A helical minibinder against prefoldin subunit beta

A surface built from helices poses a mixed chemical problem. Leucine, isoleucine and methionine lie among glutamine, glutamate and lysine, so a partner must cover nonpolar patches without stranding polar groups away from water. The target here, prefoldin subunit beta from a Candidatus Woesearchaeota archaeon, presents such a surface to a 64-residue minibinder. Every structure in this account is predicted, and every binding outcome is inferred from those structures rather than measured.

Target sequence: MADLTKEQEDKIAQLQMFEQNLQGSLVQKQNLQAQLMEIESALNEVGNAETPYKIIGNIMVRTDKDSLKKDLEQKKEVIELRIKSLEKQEQNIKDKAKKTQTEVLEGMNK

Starting binder sequence: MTKREVDEIIEAVKKEIKGKSKEEKLRILSEVISEVAREVERNGGKDKELIILLIRLRAIHIMV

The two are predicted to dock like this:
């Protein structure tokens, strides 16, 4: 090592960890956003369909339009809350990383 | 590596990603960071300025 203190080495490792955590959070958010798009598309189709279908296991069955819409709206709401939680987590990671970067660079004479 | 060389590389990276989409900025930065990290490892972590470059690049990557 370039004669780094243990504290400096720990902060460098923390920055790598923050980067990895952020990338994982972004991937999770992309997945949820894709699910949200699918749900919004399904809600649009339900509004136009007279007799929509529901999948139970491997079997597609006819279902009540109002019940399906209610289920989809509830799933949409849960996914939106999860996306908001991930966005808060992302901001927290960015704030912590900025502090850690400043501290380690100051100790290394930038 | 020198402090001036670190600054020059950082400015070149900022120029390259300017005006690009978030997705493309993330991809470019990930590739540059991987290259620099491999060089830190090859150098055995003995080049202080190379380590500083890696730290600065990761901070840019995080803030995108």
């Amino acid at each position: 090592m370039a004669d780094l203190t243990k504290e400096q080495e720990d902060k460098i490792a923390q920055l790598q960890m923050f980067e990895q955590n952020l990338q994982g959070s972004l991937v999770q958010k992309q997945n949820l956003q894709a699910q949200l798009m699918e749900i919004e598309s399904a809600l649009n189709e339900v509004g136009n369909a007279e007799t929509p279908y529901k999948i139970i296991g491997n079997i597609m069955v006819r279902t009540d339009k109002d019940s399906l819409k209610k289920d989809l709206e509830q799933k949409k709401e849960v996914i939106e809350l999860r996306i908001k939680s991930l966005e808060k987590q992302e901001q927290n990671i960015k704030d912590k990383a900025k502090k850690t970067q400043t501290e380690v660079l100051e100790g290394m004479n930038k | 590596m020198t402090k001036r060389e670190v600054d020059e590389i950082i400015e070149a990276v900022k120029k390259e990603i300017k005006g690009k989409s978030k997705e493309e900025k993330l991809r470019i930065l990930s590739e540059v960071i991987s290259e620099v990290a491999r060089e830190v490892e090859r150098n055995g972590g003995k080049d202080k300025e190379l380590i500083i470059l890696l730290i600065r690049l990761r901070a840019i990557h995080i803030m995108v």

The starting binder engages mainly through its third helix. Its I51, I52 and I55 cover a patch formed by target I12, V104, L105 and M108, its R58 and H61 meet target E19, and its I62 and M63 lie against target K94. Each round makes substitutions in the parent, the best binder so far.

Round 1 combines D47N and R56E, and binding to the target probably improves. Binder residue 47 only grazes target A2 in either form. Binder R56 skims target Q101 and L105, whereas the glutamate rests against L105 and forms a salt bridge with target K110. Binder K46 also gains contact with target M1. Charge pairing is a plausible cause, though neither substitution is tested alone. Both are carried forward.

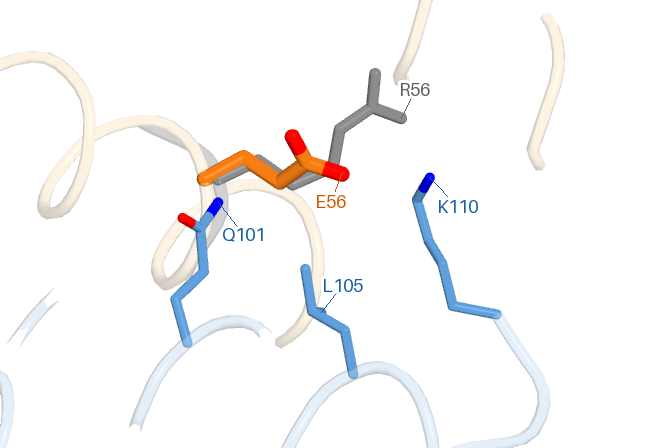
R56E beside target Q101, L105 and K110, with the old side chain gray, the new one orange and target residues blue. Each close-up shows one of several predicted models, with close polar atoms joined by dashes; only those that persist from model to model count as bonds in the text.

In round 2, the predicted affinity of the G45M variant comes out about even with the parent's. The binder loop loses its backbone hydrogen bond to target A2, and the methionine merely brushes target A2, L4 and I12. New contacts, from binder K48 to target A2 and binder I51 to target L4, may compensate. The parent stays.

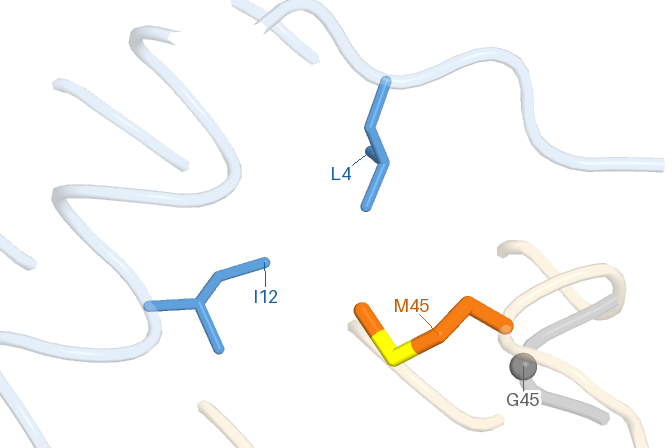
G45M with target L4 and I12.

Once K48F is introduced in round 3, the modelled interaction weakens sharply. Binder K48 lies along target M108 and donates a hydrogen bond to its backbone, which a phenyl ring cannot do. That loss or the added bulk may be responsible, but the variant cannot be placed reliably on the target. Lysine is retained.

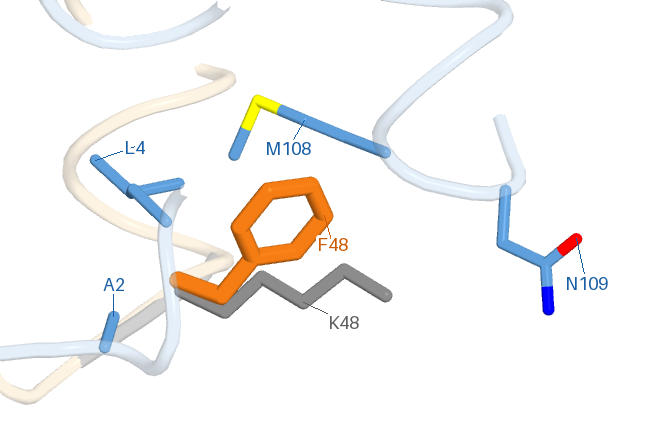
K48F, superimposed on the parent's pose, with target A2, L4, M108 and N109.

Versus the parent, the A59D variant of round 4 is probably a much weaker binder. Binder A59 sits against target Q101, and no dependable binding geometry emerges for the aspartate. Confining a carboxylate where a methyl group fits presumably costs too much hydration. The substitution is dropped.

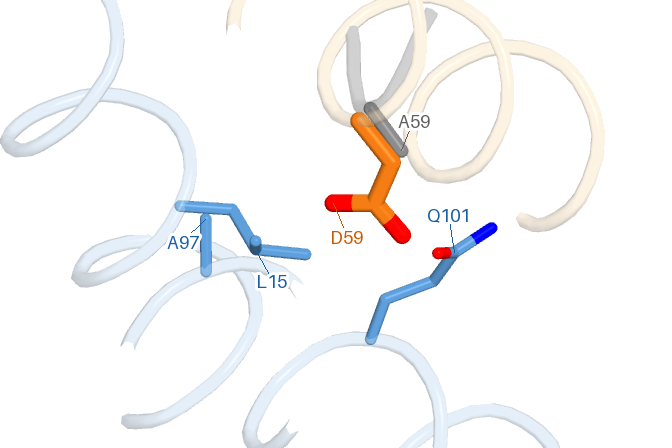
A59D, superimposed on the parent's pose, with target L15, A97 and Q101.

Round 5 pairs K46W with M63D, and binding probably deteriorates severely. At binder position 46, contact shifts from target M1 to A2. Binder M63 spans target K94, A97 and K98, while the aspartate scarcely reaches K94, and binder E56 leaves target L105. These lysines may offer more through their hydrocarbon stems than their charges, although the tryptophan could share the blame. Neither change is kept.

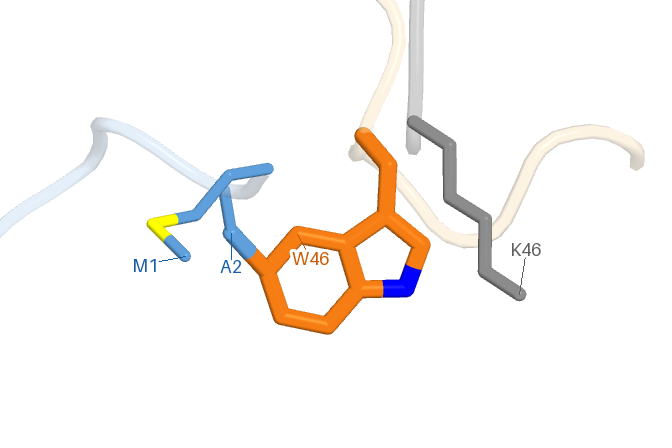
K46W with target M1 and A2.

In round 6, the H61R and M63Q variant comes out behind the parent in predicted affinity. Binder residue 61 trades a hydrogen bond and close packing with target E19 for a salt bridge. Binder residue 63 trades its nonpolar contacts for a hydrogen bond to the backbone of target K94. Binder E56 settles against target K110, but binder R58 leaves target Q16. The new polar links apparently fail to repay the lost packing, and the parent stands.

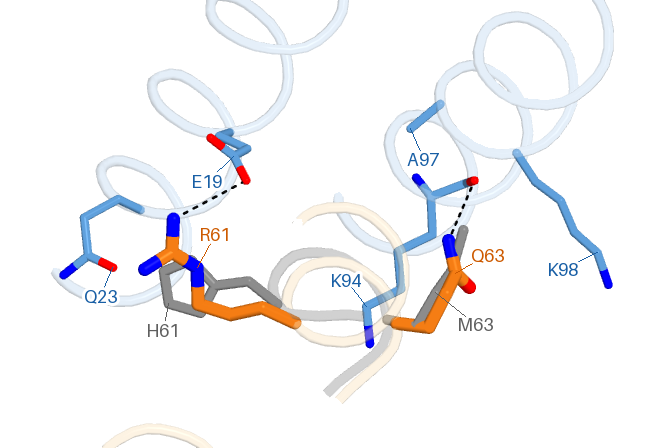
H61R and M63Q with target E19, Q23, K94, A97 and K98.

With L26E in round 7, the computed interaction weakens. This position on the binder's second helix stays at the fringe of target Q23 and L26, so the effect may be indirect. Binder H61 gains a hydrogen bond to target Q23, while binder K46 and M63 lose target M1 and A97, respectively. Leucine stays.

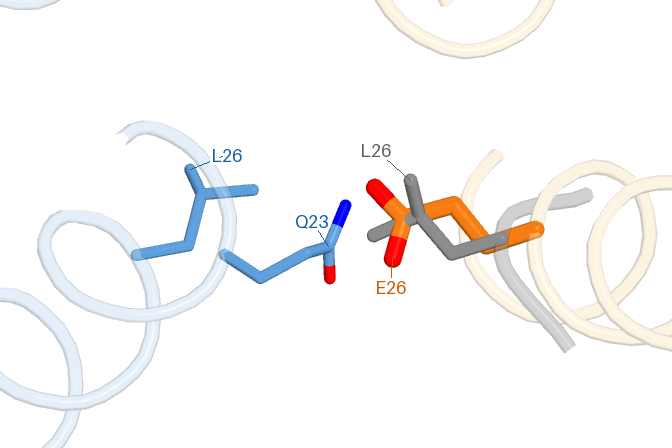
Binder substitution L26E with target Q23 and L26.

Round 8 brings S30K, N47D and A59Y, and this variant is probably a stronger binder than the parent. Binder residue 30 has no lasting target contact, and residue 47, aspartate again, remains peripheral. Where alanine meets only target Q101, tyrosine extends across A97, K98 and Q101, while binder M63 gives up A97. The broad, uncharged ring is the likeliest contributor, though it is not isolated. All three substitutions enter the parent.

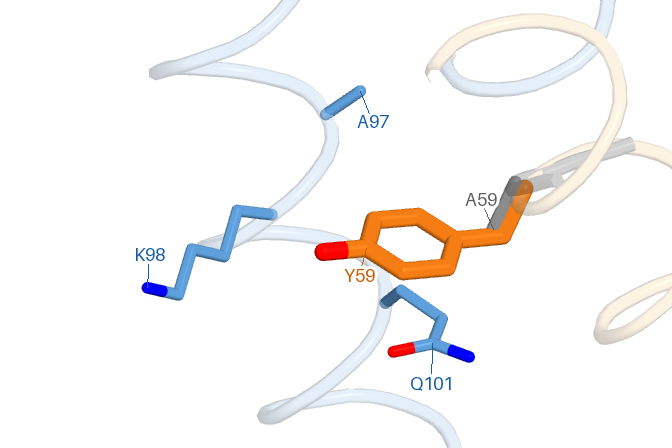
A59Y with target A97, K98 and Q101.

For the H61N and V64A variant of round 9, binding probably deteriorates. Asparagine keeps the hydrogen bond to target E19 but lacks the histidine ring's packing, and binder I62 loses a contact with target F18. Binder residue 64 hardly meets target K94 either way. A hydrogen bond alone may be insufficient at position 61, although V64A could also matter. Both are discarded.

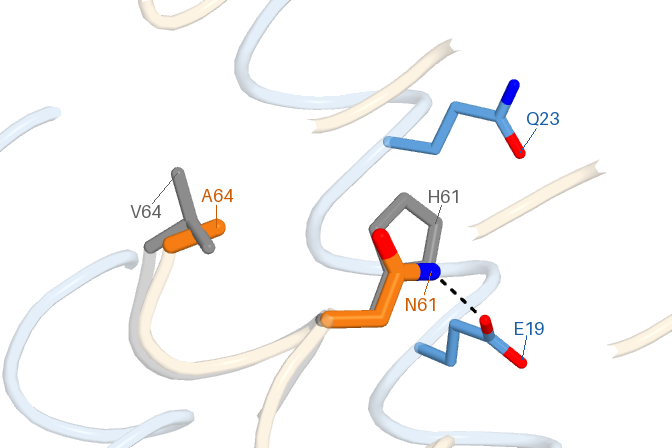
H61N and V64A with target E19 and Q23.

In round 10, the predicted affinity of the I62V variant falls far behind the parent's. Binder I62 nestles among target F18, E19, L22, K94 and A97. Valine, one carbon smaller, misses F18 and A97, and binder M63 parts from target K98. This space between the target helices evidently needs filling, so isoleucine stays.

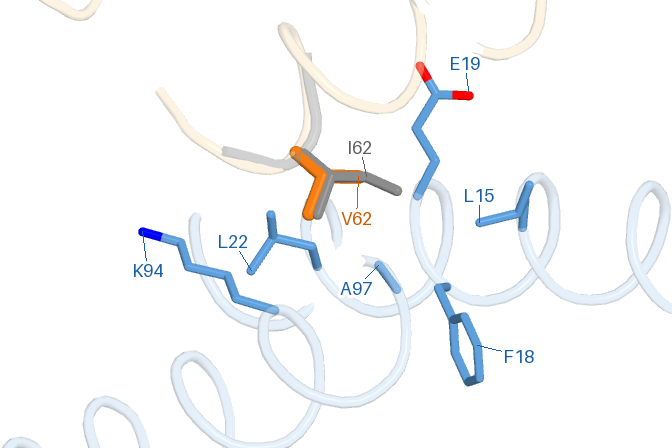
I62V with target L15, F18, E19, L22, K94 and A97.

Once Y59E is introduced in round 11, the modelled interaction weakens greatly. Glutamate still meets target K98 and Q101 but loses A97, and binder E56 and I62 lose target L105 and F18, respectively. As with aspartate, a carboxylate seems poorly suited here despite the neighbouring lysine. Tyrosine is retained.

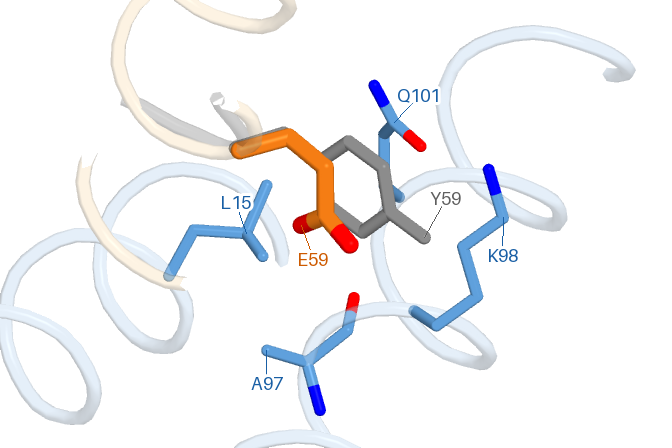
Y59E with target L15, A97, K98 and Q101.

Round 12 combines D47L, Y59R and M63R, probably giving a far weaker binder. In the parent, D47 is peripheral, while Y59 and M63 together cover target K94, A97, K98 and Q101. The variant has no trustworthy docked structure, so repulsion between the arginines and the target lysines is only a conjecture. The parent is unchanged.

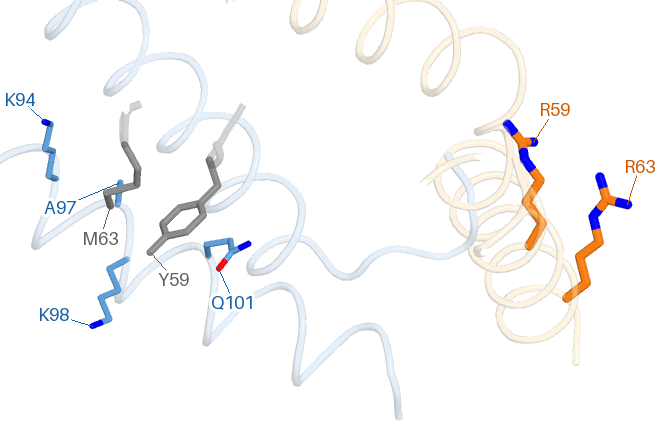
Y59R and M63R, superimposed on the parent's pose, with target K94, A97, K98 and Q101.

For the E49Q variant of round 13, binding probably persists about unchanged. Neither side chain engages the target consistently, which may explain the tolerance, and added packing of binder E56 against target K110 brings no clear benefit. The change is not adopted.

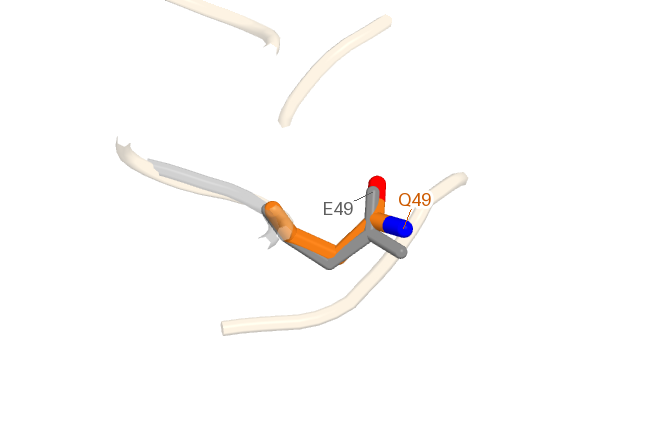
E49Q, with no target residue near enough to draw.

In round 14, the K20M and H61R variant comes out far behind in predicted affinity. Binder residue 20 stays out of the interface. The new arginine lies against target E19 and forms a salt bridge with it, but binder R58 loses its own bridge there, and binder Y59 and I62 lose target A97 and F18, respectively. Both variants containing R61 disturb R58, suggesting interference between the arginines, though neither isolates it. The parent stays.

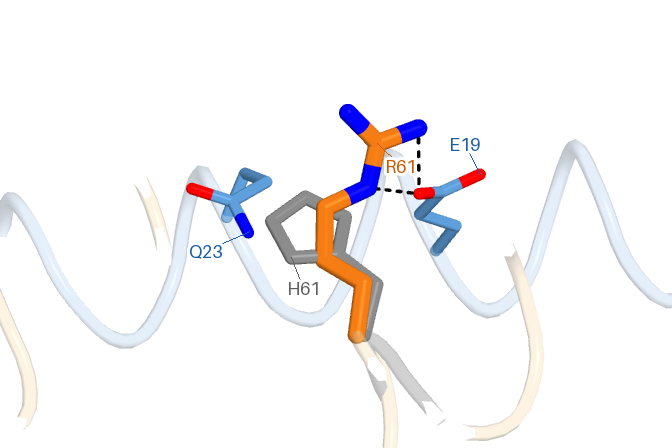
H61R with target E19 and Q23.

With E56D in round 15, the computed interaction persists essentially unaltered. The shorter acid exchanges contact with target L105 for a hydrogen bond to target Q101 and pairs with target K110, while binder M63 loses target K98. Either acid seems to serve, and glutamate is kept.

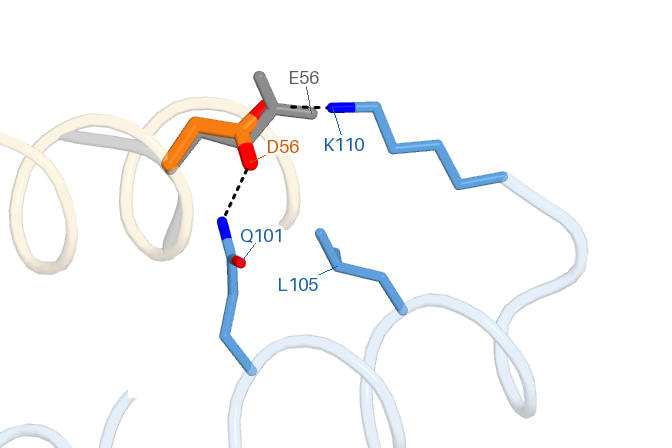
E56D with target Q101, L105 and K110.

Versus the parent, the K3E and E41K variant of round 16 is probably an equally good binder. Binder residue 3, previously unengaged, gains a salt bridge to target K110, and residue 41 remains outside the interface. Binder E56 loses target L105, perhaps offsetting the gain. Neither substitution is carried forward.

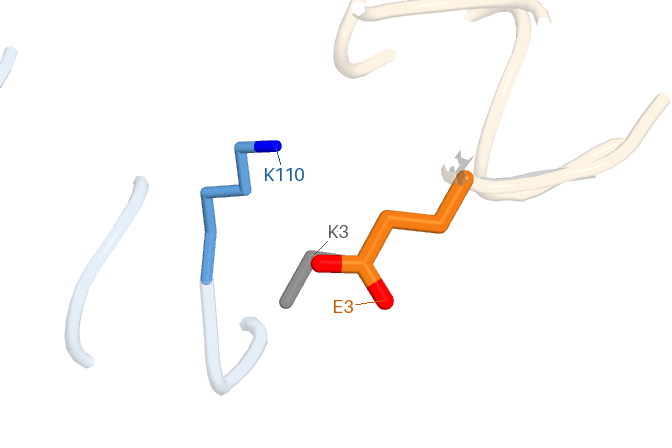
K3E with target K110.

For the I33V variant of round 17, binding probably improves. Both side chains, on the binder's second helix, only skirt target E19. Binder R58 gains target L15, while binder E56, I62 and M63 lose packing with target L105, F18 and K98, respectively. These contacts do not explain the gain. The substitution is kept.

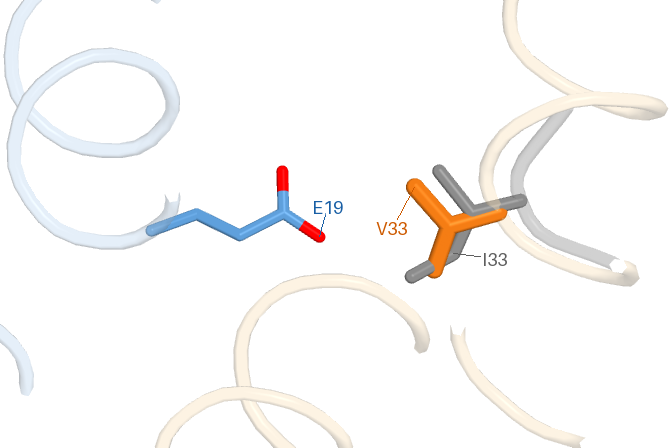
I33V with target E19.

This last variant is the best overall. It differs from the start by S30K, I33V, R56E and A59Y and is predicted to bind far better, with a confidently modelled interface.

Final binder sequence: MTKREVDEIIEAVKKEIKGKSKEEKLRILKEVVSEVAREVERNGGKDKELIILLIELRYIHIMV

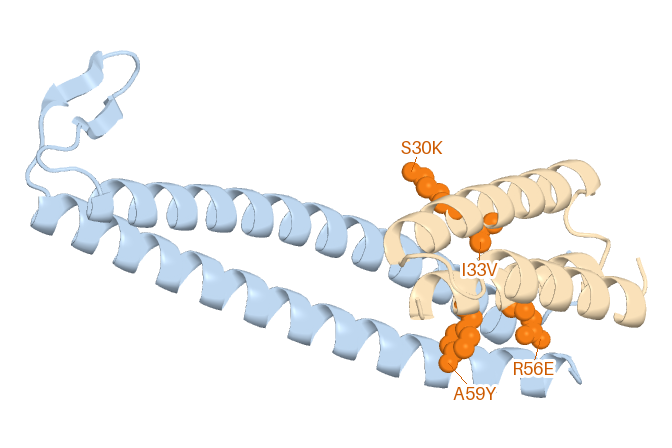
The final complex, with the target pale blue, the binder pale orange and side chains that differ from the start as orange spheres.

The predictions favor a binder whose third helix carries a closely fitted nonpolar face. Binder I51, I52 and I55, never varied, cover the patch around target V104, L105 and M108. Position 62 prefers isoleucine to the smaller valine, position 59 suits an uncharged aromatic ring, and position 63 appears to suit methionine. Valine is favored at position 33 on the second helix.

Around that face, the predictions favor binder K48 for the backbone of target M108, an acid at binder position 56 for target K110, and binder R58 with H61 for target E19. They disfavor acids at binder positions 26 and 59 and phenylalanine at 48, and, on the less certain evidence of combined substitutions, arginine at 59, replacement of H61, and polar or charged residues at 63. An extra salt bridge or hydrogen bond is not expected to help when it costs packing.